Mutations in a minibinder against LptB

The target is LptB, the ATP-binding protein of the bacterial lipopolysaccharide export system. Its site spans helices, strands and loops, and mixes aromatic and aliphatic side chains with charged ones. A 63-residue minibinder meets it with two helices.

Target sequence: MEESNMVLRTENLVKKYGKRTVVNDVSIDVRQGEIVGLLGPNGAGKTTSFYMTVGLITPNQGRIFLNDLEITKYPVYKRAQIGIGYLAQEASVFRHMSVENNISAVLEMTHTPKDYQKEKLESLITEFHLQKVRKNLGNQLSGGERRRTEIARCLAISPKFIMLDEPFAGVDPIAVEDIQQIVWKLKDKDIGILITDHNVQETLSITDRAY

Starting binder: MKLTRKEQIKREYEKLIEKAEKRIDNILEEIYEEGEDKDEELKEAIEELLELSDEFLFKQFKA

All structures and binding effects here are computed and await experimental confirmation. Each mutant is built from, and compared with, the best binder so far, called the incumbent. Mutated residues are always the binder's, and the partners they contact are the target's.

1. Isoleucine 24 to valine, glutamate 29 to tryptophan and isoleucine 46 to phenylalanine alter residues resting, respectively, on target Ile57, on Tyr17, and among Tyr51, Leu56 and Tyr86. This mutant looks like a far worse binder than the incumbent in the prediction. No reliable binding mode emerges. A ring at 46 may crowd its hydrophobic neighbours, but the mutations cannot be separated.

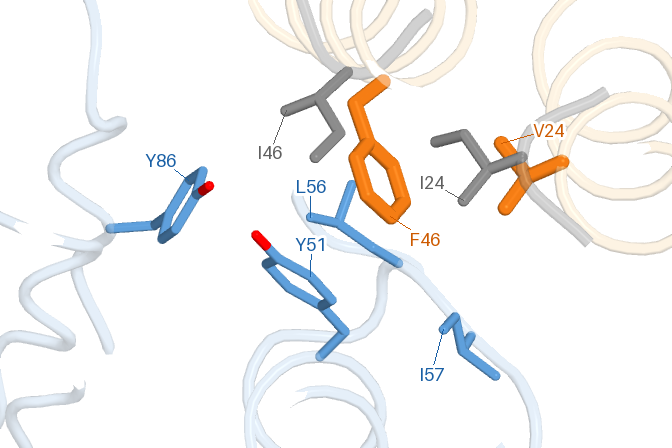
Isoleucine 46 to phenylalanine and isoleucine 24 to valine near target Tyr51, Leu56, Ile57 and Tyr86, with old side chains gray, new ones orange and target residues blue. Throughout, dashed lines are the polar contacts of just the one model drawn; the description keeps to bonds found in a majority of the models.

2. Aspartate 25 to valine replaces a salt bridge to target Lys15 and a hydrogen bond to Tyr17. Glutamate 33 to threonine and lysine 43 to asparagine change residues grazing Tyr17 to Lys19, and Gln89 and Glu90, respectively. The takeaway is that predicted binding deteriorates sharply. Binder Thr33 reaches Tyr17, but Val25 only leans on Ile57, and its lost polar bonds are a likely cost.

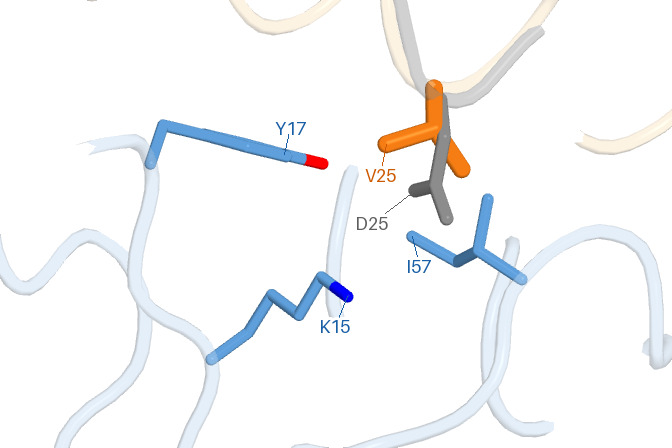
Aspartate 25 to valine near target Lys15, Tyr17 and Ile57.

3. Aspartate 25 to asparagine removes the charge facing target Lys15, alongside glutamate 29 to phenylalanine over Tyr17 and leucine 49 to proline over Leu56. Introduced into the incumbent, they produce a large predicted loss in binding. The complex cannot be modelled with confidence. Asparagine cannot form a salt bridge, and proline probably disrupts the second helix.

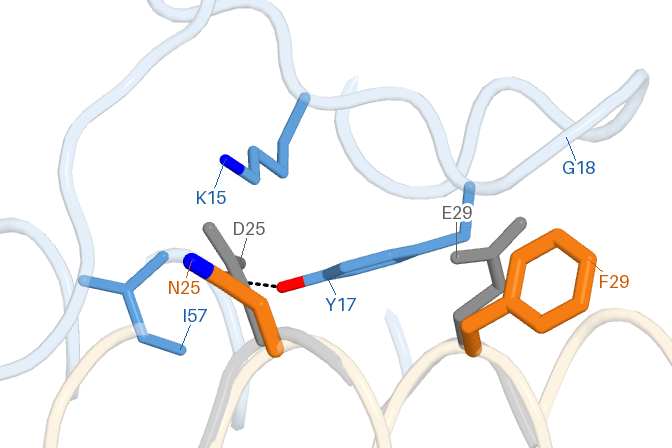
Aspartate 25 to asparagine and glutamate 29 to phenylalanine near target Lys15, Tyr17 and Ile57.

4. Leucine 57 to alanine shortens a residue touching target Tyr77, Gln81 and Met109. Phenylalanine 58 to valine removes a ring from Met97 and Ala105, and lysine 62 to isoleucine removes the salt bridge to Glu108. The mutant looks like a worse binder in the model. Binder Ala57 keeps only Met109, Val58 merely brushes it, and Ile62 has no lasting partner, suggesting an underfilled patch.

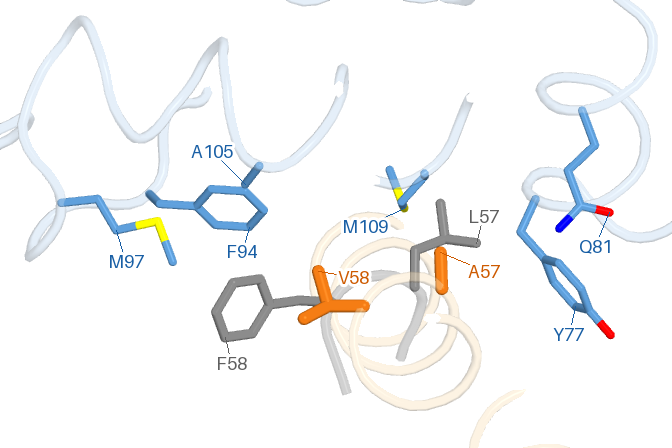
Leucine 57 to alanine and phenylalanine 58 to valine near target Tyr77, Gln81, Met97, Ala105 and Met109.

5. Leucine 28 to isoleucine reshapes a residue lying against target Tyr17, Tyr51 and Ile57. Glutamate 21 to histidine and lysine 43 to tyrosine replace faint contacts near Leu56 and Gln89, respectively. Computed binding deteriorates greatly. Binder His21 hydrogen-bonds to the Leu56 backbone and Tyr43 to Gln89, but Ile28 retains only Tyr17, and binder Ile24, Leu42 and Leu49 lose their packing. The peripheral bonds apparently cannot offset a loosened hydrophobic centre.

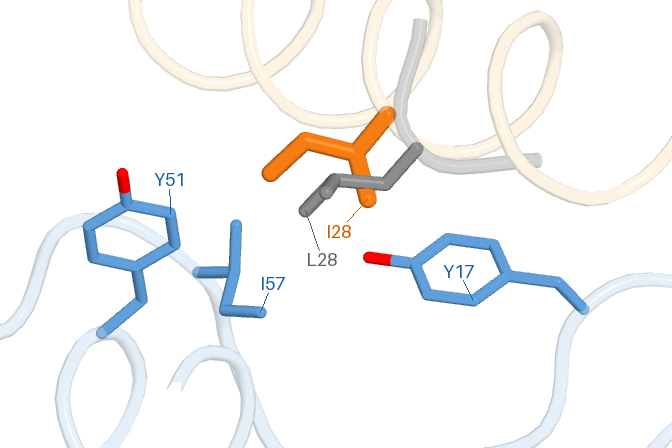
Leucine 28 to isoleucine near target Tyr17, Tyr51 and Ile57.

6. Leucine 49 to phenylalanine, leucine 50 to methionine and leucine 57 to isoleucine alter packing on target Leu56, on Tyr86, and on Tyr77, Gln81 and Met109, respectively. Together they produce a steep loss in predicted binding. Binder Phe49 and Met50 both add Val76, yet Ile57 holds only Met109, and binder Glu47 approaches target Glu90. Lost packing and like-charge repulsion may both contribute.

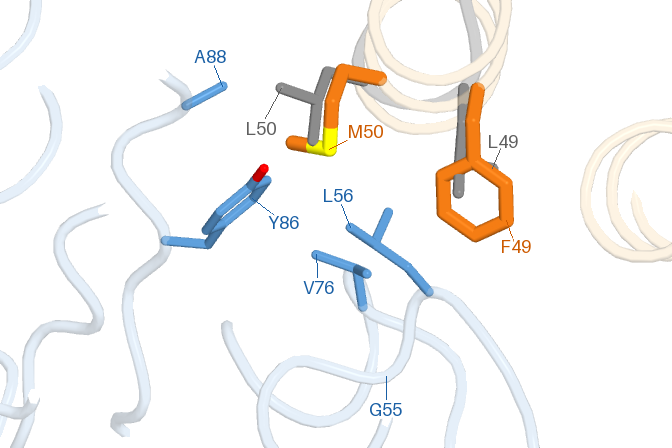
Leucine 50 to methionine and leucine 49 to phenylalanine near target Leu56, Val76 and Tyr86.

7. Glutamate 21 to arginine changes a residue skimming target Gly55, Leu56 and Pro75. Aspartate 25 to leucine removes the bonds to Lys15 and Tyr17, and phenylalanine 61 to asparagine takes a ring off Met109 and His111. This looks like a much weaker binder computationally. Its placement is uncertain, plausibly because both helices give up contacts at once.

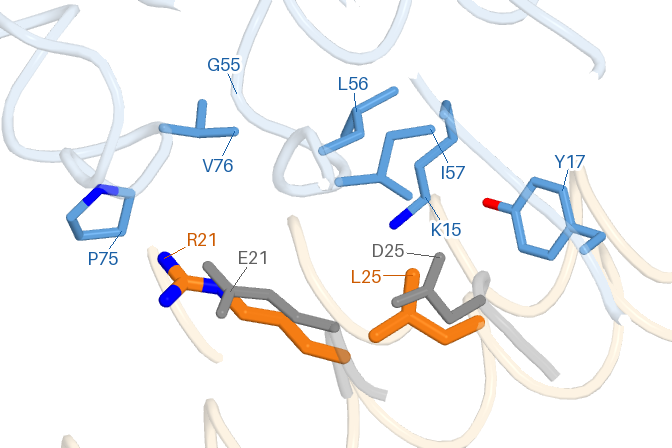
Glutamate 21 to arginine and aspartate 25 to leucine, overlaid on the incumbent's pose, near target Lys15, Tyr17, Leu56 and Pro75.

8. Lysine 43 to asparagine, at the fringe by target Gln89 and Glu90, joins aspartate 54 to proline and leucine 57 to isoleucine. Binder Asp54 touches Phe94 and pairs with Arg153, while Leu57 contacts Tyr77, Gln81 and Met109. Expected binding falls steeply. Binder Asn43 hydrogen-bonds to Glu90, but Pro54 and Ile57 both disengage. Proline forfeits the salt bridge and may distort the helix.

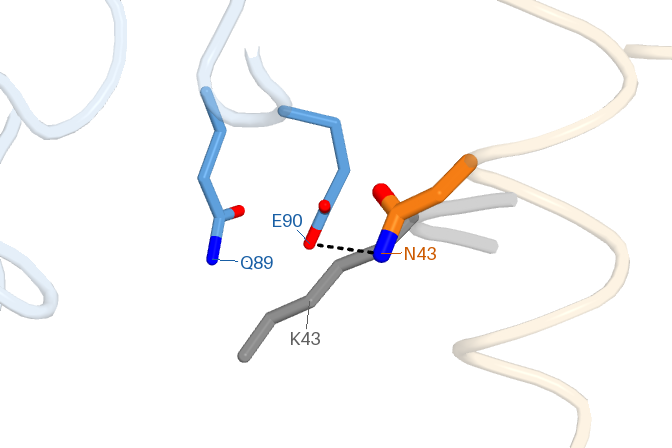
Lysine 43 to asparagine near target Gln89 and Glu90.

9. Glutamate 14 to valine, isoleucine 24 to leucine and aspartate 25 to leucine alter a glancing contact with target Tyr77, packing on Ile57, and the bonds to Lys15 and Tyr17. In the incumbent, they produce a large computed loss in binding. No dependable complex results, and the missing acid at 25 is again a suspect.

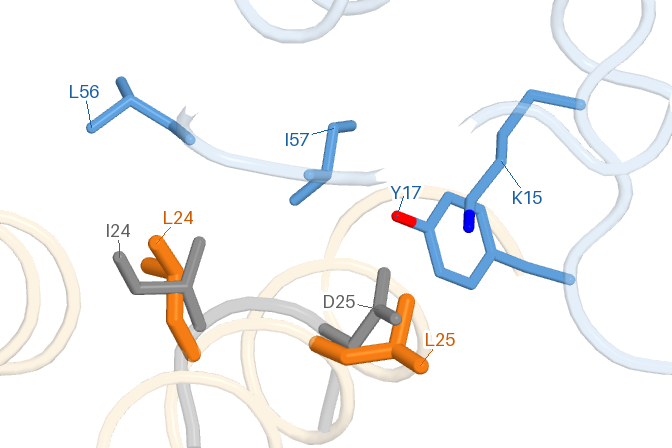
Aspartate 25 to leucine and isoleucine 24 to leucine, overlaid on the incumbent's pose, near target Lys15, Tyr17 and Ile57.

10. Glutamate 33 to tyrosine replaces a residue just reaching target Tyr17, Gly18 and Lys19. It comes with leucine 50 to valine over Tyr86 and phenylalanine 61 to histidine over Met109 and His111. The mutant looks like a better binder in the prediction and becomes the incumbent, with all three mutations. Binder Tyr33 now lies against Tyr17, Gly18 and Lys19, Val50 keeps Tyr86, and His61 keeps its packing while hydrogen-bonding to the Glu108 backbone. These additions probably outweigh the lost hydrogen bond from binder Tyr32 to target Thr48.

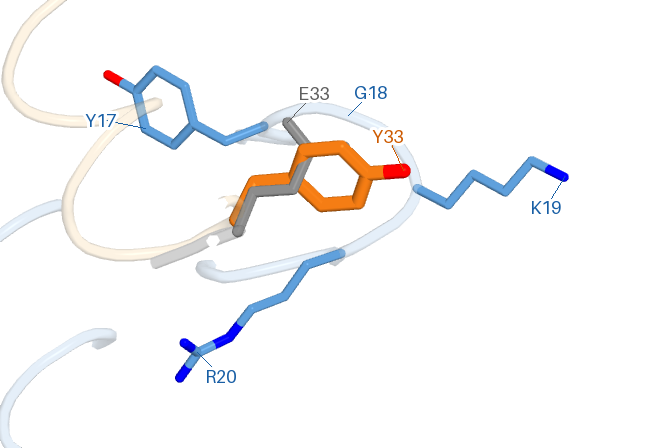
Glutamate 33 to tyrosine near target Tyr17, Gly18 and Lys19.

11. Threonine 4 to glutamate lies outside the interface, lysine 43 to glutamine changes a light contact with target Gln89, and phenylalanine 58 to tryptophan enlarges the ring on Met97 and Ala105. Predicted binding improves, and all three pass into the new incumbent. Binder Trp58 additionally covers Glu108 and Met109, and binder His61 gains a hydrogen bond to Glu108. With Glu4 unengaged and Gln43 marginal, the broader ring is the likeliest cause, though it is not tested alone.

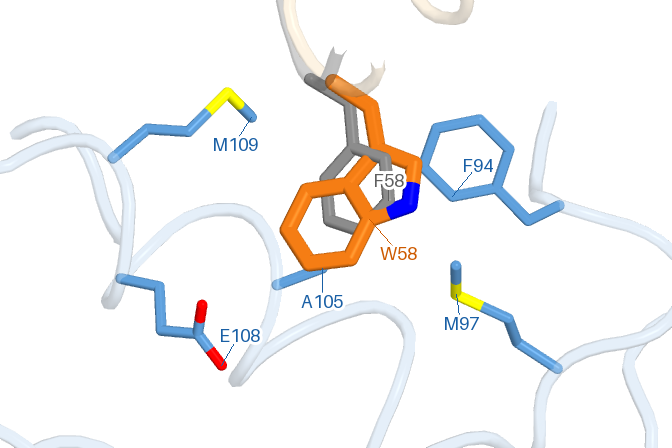
Phenylalanine 58 to tryptophan near target Met97, Ala105, Glu108 and Met109.

12. Aspartate 25 to glutamate lengthens the acid bonded to target Lys15 and Tyr17. Glutamate 44 to lysine and glutamate 47 to lysine reverse charges that lack steady partners. The set produces essentially no net change in modelled binding, so the incumbent stays. Binder Glu25 keeps both polar bonds while shifting its packing from Tyr17 to Ile57, and Lys47 meets Ser92. Either acid appears able to serve at 25.

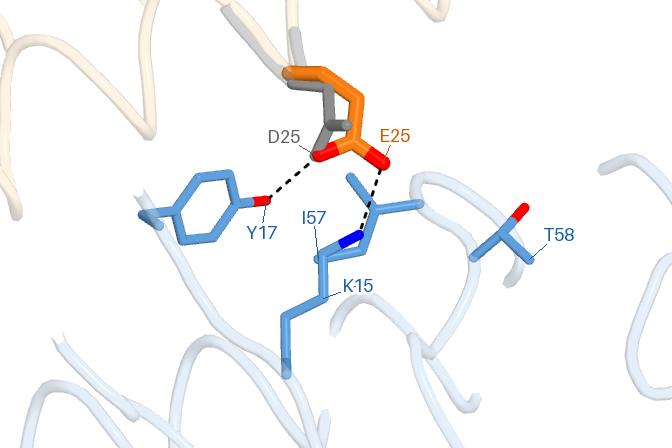
Aspartate 25 to glutamate near target Lys15, Tyr17 and Ile57.

13. Isoleucine 24 to leucine alters a now faint contact with target Leu56 and Ile57, and aspartate 25 to tryptophan removes the partner of Lys15. Tyrosine 32 to glutamine withdraws a ring from Tyr17, Arg20, Val22 and Ala44. The mutant is predicted to be a far poorer binder. It finds no trustworthy position, perhaps because the first helix loses polar and aromatic anchors together.

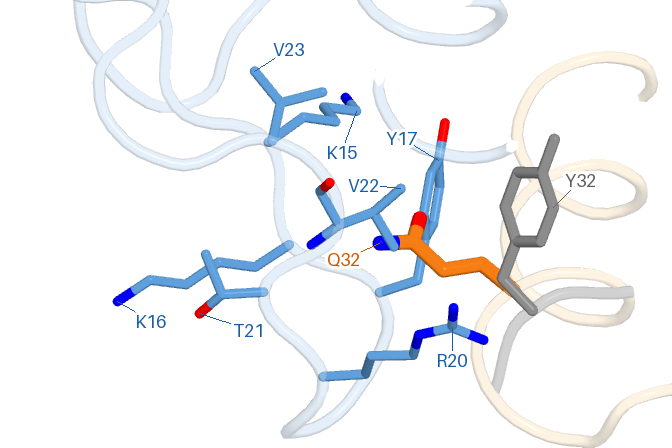
Tyrosine 32 to glutamine, overlaid on the incumbent's pose, near target Tyr17, Arg20 and Val22.

14. Aspartate 25 to glutamate, facing target Lys15 and Tyr17, returns with tyrosine 32 to leucine, among Tyr17, Arg20, Val22 and Ala44, and glutamate 51 to aspartate, which grazes Ser92. Computed binding deteriorates severely. Binder Glu25 keeps its bonds and Asp51 hydrogen-bonds to Ser92. Leu32 retains the backbone hydrogen bond to Arg20 but stops packing against Arg20 and Ala44, while binder Trp58 and His61 lose contacts with Glu108. Since Glu25 is tolerated in mutant 12, the missing ring is the leading suspect.

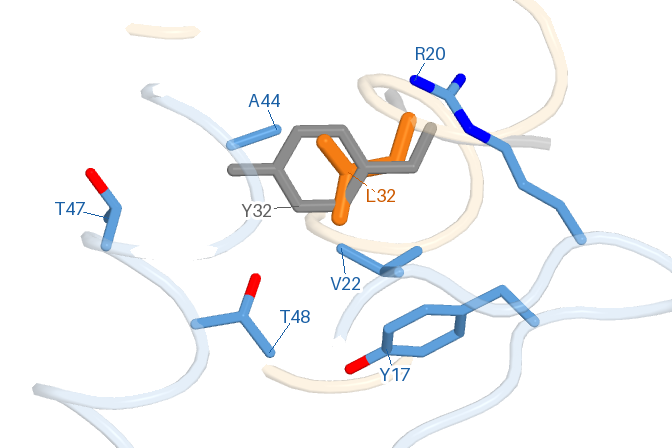
Tyrosine 32 to leucine near target Tyr17, Arg20, Val22 and Ala44.

15. Aspartate 25 to leucine, opposite target Lys15 and Tyr17, accompanies phenylalanine 56 to tryptophan on Tyr77 and leucine 57 to valine on Tyr77 and Gln81. Introduced into the incumbent, they produce a heavy predicted loss in binding. No convincing arrangement is found, so contacts cannot explain it, although losing the acid at 25 or the leucine at 57 accompanies earlier losses too.

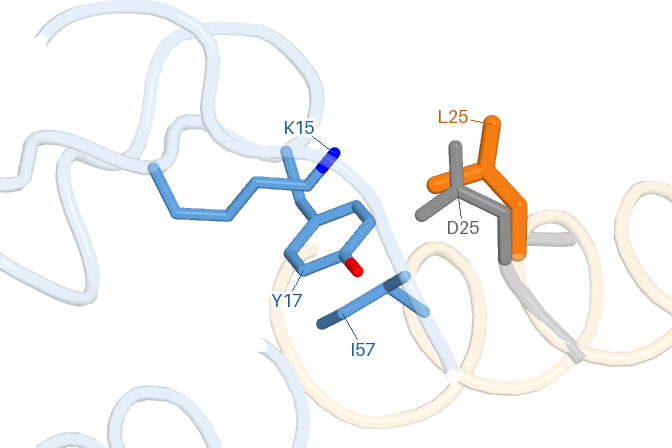
Aspartate 25 to leucine, overlaid on the incumbent's pose, near target Lys15, Tyr17 and Ile57.

The best design is mutant 11, which is predicted to bind better than the start through a confidently modelled interface. Its new residues are Glu4, Tyr33, Gln43, Val50, Trp58 and His61.

Final binder: MKLERKEQIKREYEKLIEKAEKRIDNILEEIYYEGEDKDEELQEAIEELVELSDEFLWKQHKA

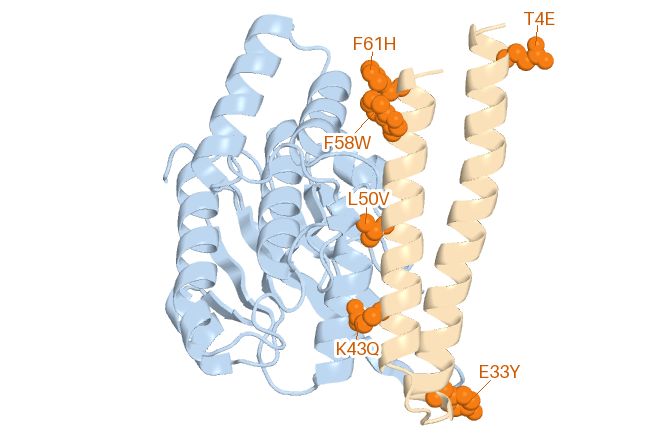
The final complex, with the target pale blue, the binder pale orange and side chains differing from the start as orange spheres.

Because mutations always come in groups, preferences at single positions remain inferences. On the binder's first helix, the predictions favor an acid at 25 for target Lys15 and Tyr17, leucine at 28 against Tyr17, Tyr51 and Ile57, and tyrosines at 32 and 33 covering Tyr17 and the adjoining loop.

On the second helix, they favor aliphatic side chains at 46, 49 and 50 over target Tyr51, Leu56 and Tyr86, and leucine at 57 against Tyr77 and Gln81. They also favor tryptophan at 58 across Met97, Ala105 and Met109, histidine at 61 beside Glu108, and keeping the salt bridges from binder Asp54 to target Arg153 and binder Lys62 to target Glu108.

They weigh against uncharged residues at 25, losing the ring at 32, shorter or beta-branched side chains at 57, prolines within the second helix, and trading central packing for hydrogen bonds at the rim.